The target was an AA1-like domain-containing protein from Monosporascus, and the sequence used may represent a single domain of it.

Target sequence: MAPPSARANLLVGAVLSLAALSHCEPVSGNLYLVPMEPTTDPTNHIGCLDATGRLTLDDCATFTWEAEAWSGGNLVSAATGNCTVNDENQPTNKDAVYGGDVHALFCSQDTAPDTQFYTINGLDGRLCQGNLRCAWDIPITGKPAPGAQVPVWPFMWGSQQMGVPEGHTQVALFLQ

The binder began as this 63-residue minibinder: GKIEGTYDVTLRYENKDTGEKFLVVLRFYLENEKDLDEVHEYVQKEMQHPDYDVKIVRIDKIS

Predicted structure:
Amino acid sequence: MAPPSARANLLVGAVLSLAALSHCEPVSGNLYLVPMEPTTDPTNHIGCLDATGRLTLDDCATFTWEAEAWSGGNLVSAATGNCTVNDENQPTNKDAVYGGDVHALFCSQDTAPDTQFYTINGLDGRLCQGNLRCAWDIPITGKPAPGAQVPVWPFMWGSQQMGVPEGHTQVALFLQ
Amino acid sequence: GKIEGTYDVTLRYENKDTGEKFLVVLRFYLENEKDLDEVHEYVQKEMQHPDYDVKIVRIDKIS
């Protein structure tokens, strides 16, 4: 007999209120990338984000995330500015079955605020975006070459895409 | 931190026509990382409504 699945037990505590998100203290740190297979170990860094939001081996930039009252929060690169996944000038994830039109994470002085980022409070600083899973997609396996700047895409889940394309790695981003 | 535990997932519903908005909190018991992914799937499949934009805005591990 199958054990009772906790994932099947939605314990609905619907609170229909205008309760604002009350925790406003910014969180700052580096954004480290960690492979999600076979398990997500937050200390198993394959690299980090540089100031523009690209995966680099060791040129780690400082990011700040701050919650918004009625949205997720804004992610800011200290050296460049606001981060977004909606910059049309950034490369798309063309290998993906779902999300092939999603643009790479990018941070710049000209980027407008994008408040859809959030973290899972009380877990580990894992960065999430919108209704997407807290998973990201990079087009390499293993660590980037020294000096490389590798695009990082939000992972898009779909019925025909349970993981990343061949040659890609599904990663988590940890704000530490 | 361990994935196993109880989570509150806060959703923002915003009416596409009026802009009226409110929050809904769902509570899940999760065992592993795959279950965390399934929360996002559940929201995308079961919590959508044609009159509202529905977004996850916060997740809290409460135990």

The site consisted mostly of target loops. It included the largely nonpolar N-terminal segment, Trp70, the strand and loop running from Tyr118 to Leu132, and Trp157. All structures and binding outcomes described here were computed rather than measured. Each round made one or more swaps in the parent, the best binder up to that point.

## Round 1: positions 7 and 21

Tyr7→Phe + Lys21→Ala was predicted to be deleterious and was discarded. Phe7 still lay against target Ile120, but Ala21 scarcely reached target Trp70. Losing the long lysine chain against that ring may explain the cost, although the swaps were not separated.

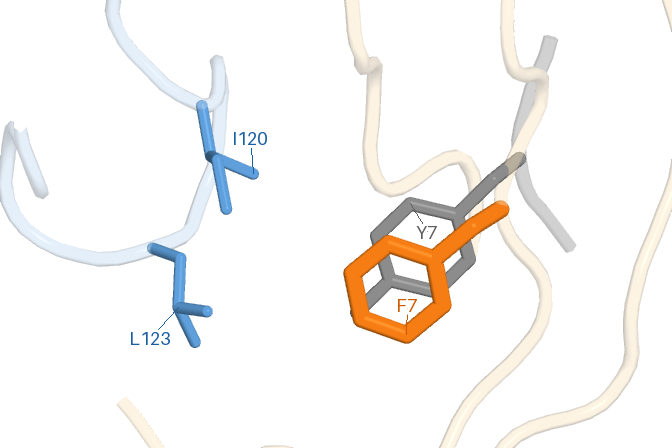
Tyr7→Phe, with the old side chain in gray, the new one in orange, and target Ile120 and Leu123 in blue. Each close-up shows one of several predicted models, with close polar atoms joined by dashes; some don't hold up in repeat predictions, and the text doesn't count them.

## Round 2: positions 27 and 33

With Arg27→Phe + Glu33→Tyr, predicted binding was much weaker, and the parent stayed. Arg27 had rested on target Leu11, while Glu33, in the binder's helix, had hydrogen-bonded to target Thr40 and formed a salt bridge with target Arg126. The variant could not be placed reliably, so loss of that charge pair is only a possible cause.

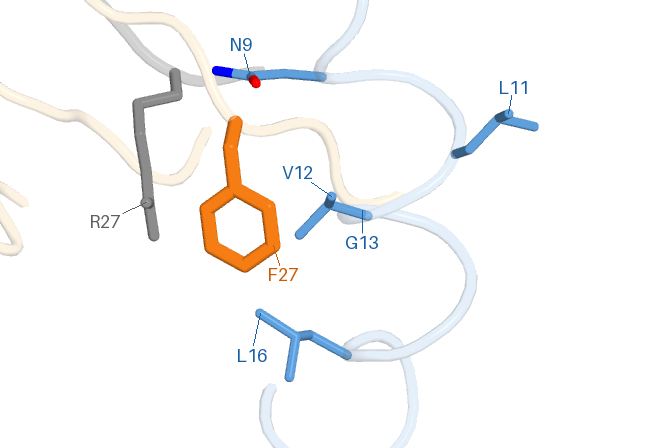
Arg27→Phe near target Asn9, Leu11 and Val12.

## Round 3: position 59

Ile59→His was predicted to be severely damaging and was rejected. From the binder's third strand, Ile59 had nestled against target Tyr118 and Ile120, its backbone bonded to that of target Asn121. No dependable binding mode emerged with histidine, suggesting that this hydrophobic patch accommodated a polar ring poorly.

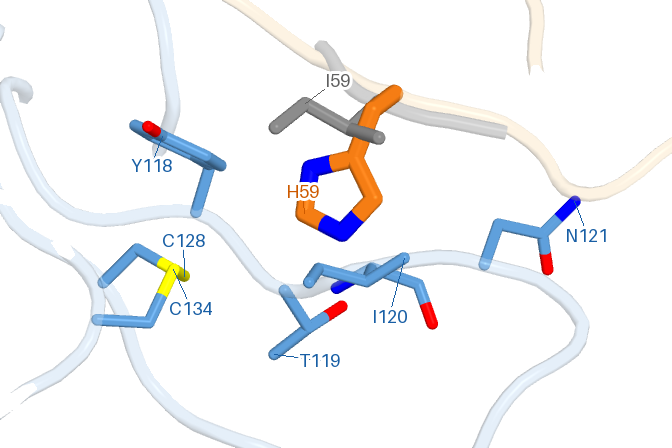
Ile59→His, superimposed on the parent's pose, near target Tyr118, Ile120 and Asn121.

## Round 4: positions 21 and 33

Lys21→Trp + Glu33→Gln was expected to reduce affinity sharply and was dropped. Despite its size, Trp21 lost the contact with target Trp70. Gln33 touched target Met36 but offered target Arg126 a hydrogen bond in place of the salt bridge. Either loss could have been responsible.

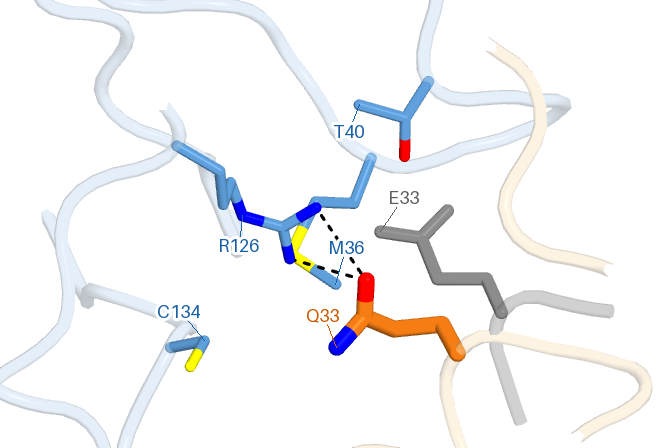
Glu33→Gln beside target Met36, Thr40 and Arg126.

## Round 5: position 56

Predicted binding was far weaker with Ile56→Lys, which was not kept. Lysine preserved the packing against target Tyr118 and reached target Leu132, but the backbone hydrogen bond to target Asn131 disappeared, as did some contacts of the binder's helix. A charge in this largely nonpolar spot probably unsettled its surroundings.

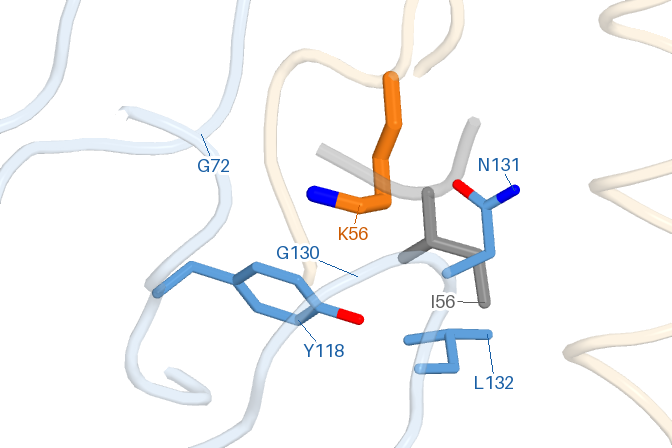
Ile56→Lys among target Tyr118, Asn131 and Leu132.

## Round 6: positions 28 and 61

Phe28→Tyr + Lys61→Thr was predicted to be strongly deleterious, leaving the parent unchanged. Tyr28 met target Ala8 and Leu10, and Thr61 added a hydrogen bond to the backbone of target Asn121. Losses elsewhere may have outweighed these gains, including the packing of binder Leu36 against target Ile120 and the bond from binder Asp60 to target Asn121.

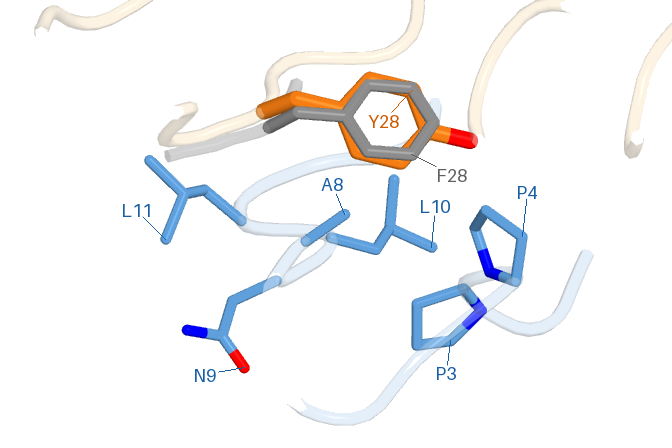
Phe28→Tyr beside target Ala8, Asn9 and Leu10.

## Round 7: position 37

Asp37→Asn was predicted to be beneficial and was carried forward. This helix position gave up a salt bridge with target Arg133 and instead lay against target Trp157, hydrogen-bonding to it. A neutral amide may suit an aromatic neighbor better than a carboxylate does. New backbone hydrogen bonds from binder Gly1 and Val25 may also have helped.

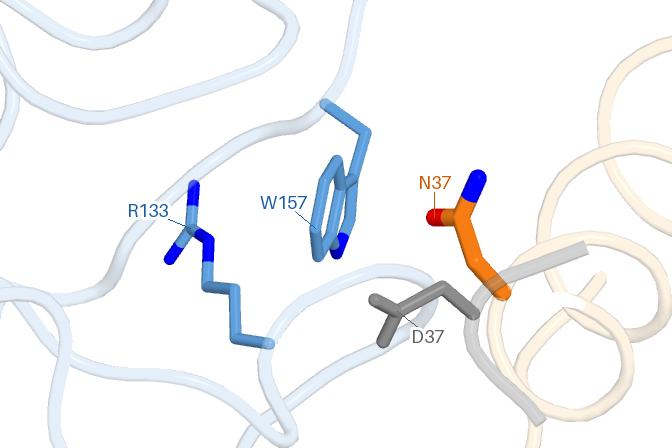
Asp37→Asn with target Arg133 and Trp157.

## Round 8: positions 57 and 58

Val57→Asn + Arg58→Ser was expected to reduce affinity greatly and was set aside. Asn57 bonded to the backbone of target Ser71, but neither new residue kept the contact with target Leu21, and the short Ser58 lost arginine's hydrogen bonds to target Ser22. The binder's hold on the target's N-terminal segment seemed to loosen.

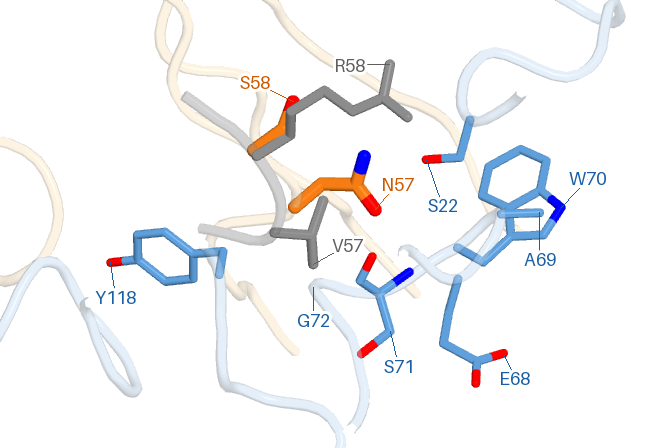
Val57→Asn + Arg58→Ser near target Ser22, Trp70 and Ser71.

## Round 9: position 1

Gly1→Lys gave weaker predicted binding, so glycine remained. Its backbone hydrogen bond to target Asp124 gave way to simple packing. The opposite charges formed no salt bridge, perhaps because a lysine at the chain's end was too mobile.

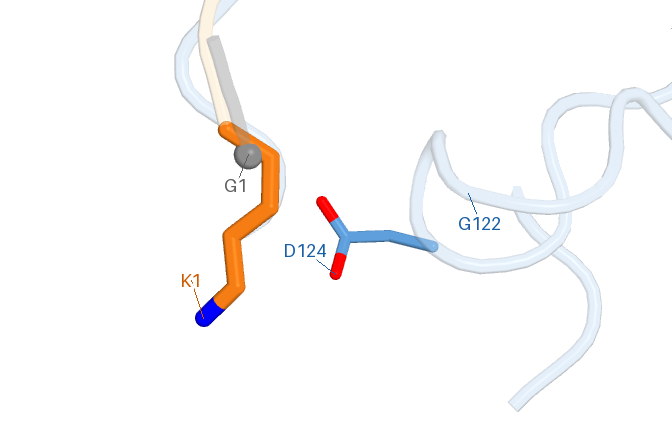
Gly1→Lys near target Gly122 and Asp124.

## Round 10: positions 33 and 58

Glu33→Tyr + Arg58→Trp was predicted to be highly damaging and was discarded. Bulky aromatics replaced the salt-bridge partner of target Arg126 and the hydrogen-bond partner of target Ser22. The resulting complex was too uncertain to interpret, though removal of Glu33 had again accompanied a large setback.

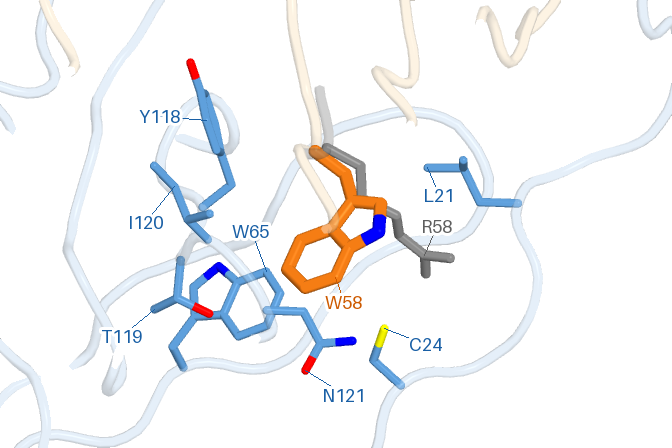
Arg58→Trp, overlaid on the parent's pose, near target Leu21, Trp65 and Tyr118.

## Round 11: positions 21 and 38

Lys21→Pro + Glu38→Lys made predicted binding much weaker and was rejected. Pro21 lost touch with target Trp70, and proline generally fits poorly in a strand. Charge reversal at position 38 removed a salt bridge with target Arg7 and may have introduced repulsion.

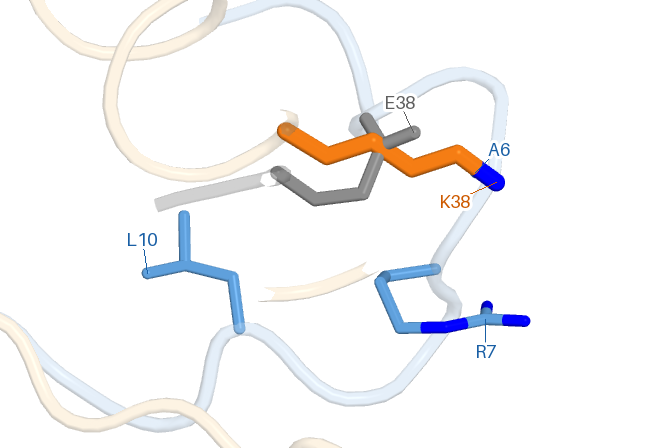
Glu38→Lys near target Ala6, Arg7 and Leu10.

## Round 12: positions 38 and 57

Glu38→Trp + Val57→Ala was predicted to be deleterious, and the parent was retained. Trp38 spread across target Met1 to Pro4 but forfeited the salt bridge with target Arg7, while Ala57 lost valine's contacts with target Leu21 and Ser71. Packing against a probably flexible terminus apparently did not compensate.

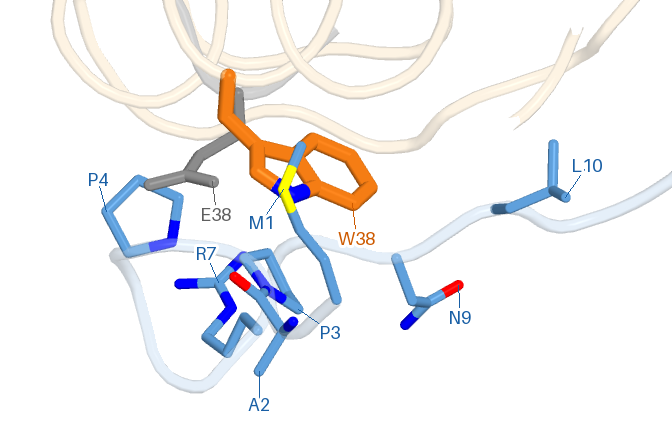
Glu38→Trp with target Met1 to Pro4 and Arg7.

## Round 13: position 57

Val57→Ile was predicted to be neutral and was not adopted. The larger side chain stayed on target Ser71 and exchanged target Leu21 for Trp70, seemingly an even trade of nonpolar partners.

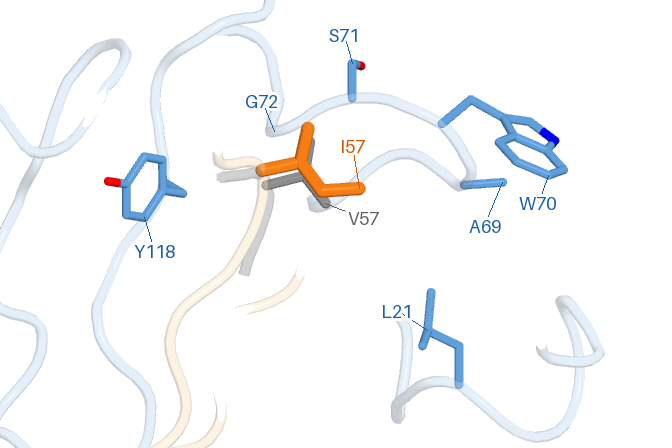
Val57→Ile among target Leu21, Trp70 and Ser71.

## Round 14: positions 37 and 44

Asn37→Asp + Gln44→Pro was expected to reduce affinity and was dropped. Asp37 still touched target Trp157 but no longer hydrogen-bonded to it, consistent with the preference for an amide in round 7. Pro44 leaned on target Asn131, yet it may also have strained the binder's helix.

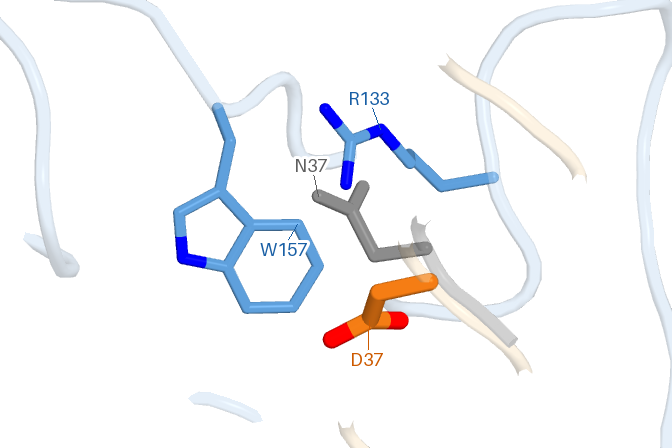
Asn37→Asp with target Arg133 and Trp157.

## Round 15: positions 40 and 57

His40→Asn + Val57→Ile was predicted to be advantageous and became the parent. Ile57 again met target Trp70 and Ser71. Because that swap had been neutral alone, the gain probably came from Asn40 or from the combination. Asn40 made the same contacts with target Asn131 and Leu132 as histidine had, so they did not explain the improvement.

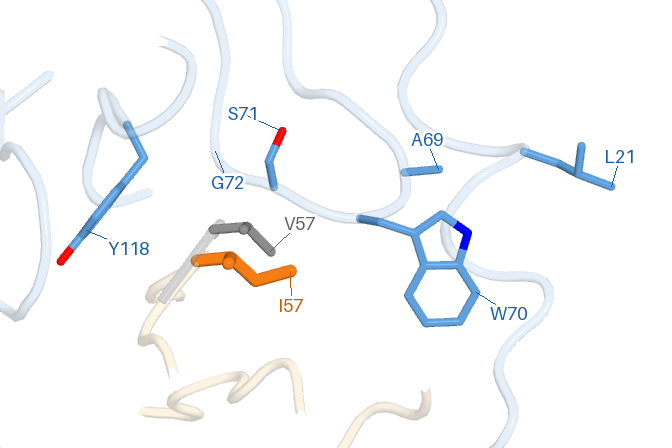
Val57→Ile beside target Trp70, Ser71 and Gly72.

## Round 16: positions 12 and 28

Predicted binding was weaker after Arg12→Lys + Phe28→Tyr, and neither swap was kept. Lys12 remained against target Trp70 without arginine's hydrogen bond to its backbone. Tyr28 lost the contact with target Leu10, and the binder shifted on the target. Even conservative swaps could evidently disturb the fit.

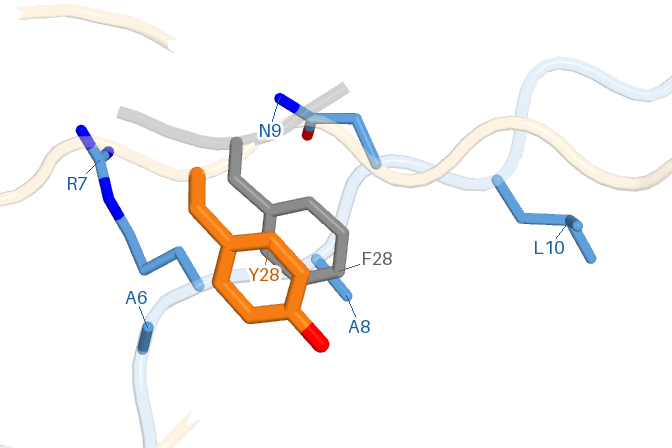
Phe28→Tyr near target Ala8, Asn9 and Leu10.

## Round 17: positions 43 and 56

Val43→Ile + Ile56→Val was expected to enhance affinity and was carried forward. Ile43 only grazed target Leu132. Val56 kept its contacts with target Asn131 and Leu132 and gained one with target Tyr118. Moving a little nonpolar bulk from strand to helix may have improved the fit, though neither swap was tested alone.

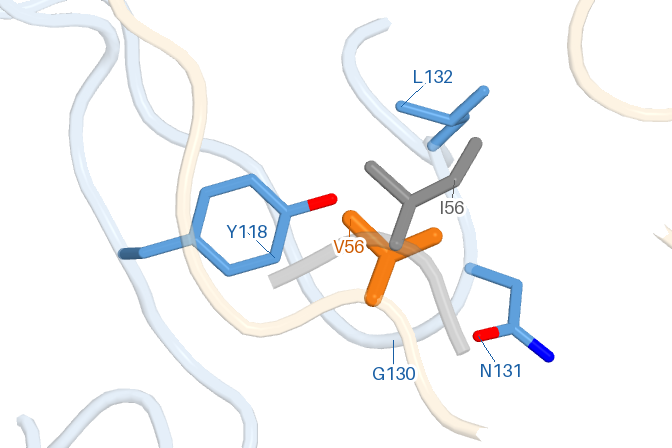
Ile56→Val among target Tyr118, Asn131 and Leu132.

## The resulting binder

The best design combined Asp37→Asn + His40→Asn + Val43→Ile + Ile56→Val + Val57→Ile. Its predicted binding was far stronger than that of the starting design, and its interface was modelled with confidence.

Final sequence: GKIEGTYDVTLRYENKDTGEKFLVVLRFYLENEKDLNEVNEYIQKEMQHPDYDVKVIRIDKIS

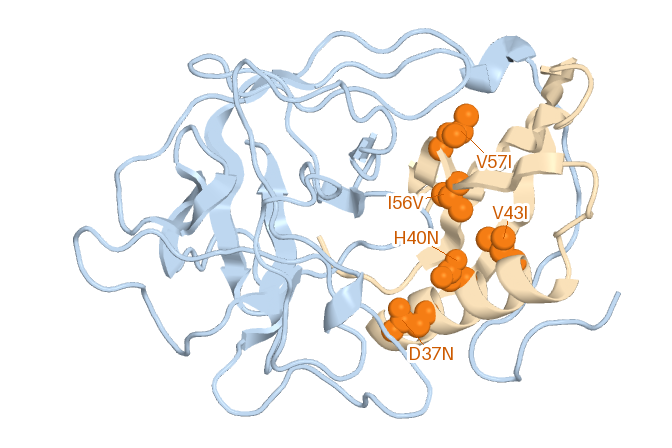
The final complex, with the target in pale blue, the binder in pale orange and the side chains changed from the start as orange spheres.

Overall, the predictions favored branched nonpolar side chains along the binder's third strand: Val56 and Ile59 against target Tyr118 and Leu132, and valine or isoleucine at position 57 beside target Ser71. Backbone hydrogen bonds to target Asn121 and Asn131 secured this strand. In the helix they favored neutral amides, with Asn37 against target Trp157 and, less certainly, Asn40 beside target Asn131.

They also favored retaining binder Glu33 and Glu38 opposite target Arg126 and Arg7, binder Arg12 and Lys21 against target Trp70, and binder Phe28 and Arg58 along the target's N-terminal segment, although this evidence came only from paired swaps. The clearest changes to avoid were lysine at position 56 and histidine at 59, with a smaller predicted penalty for lysine at position 1. Pairs that put proline into a strand or helix, or replaced charged interface residues with large aromatics, were likewise disfavored.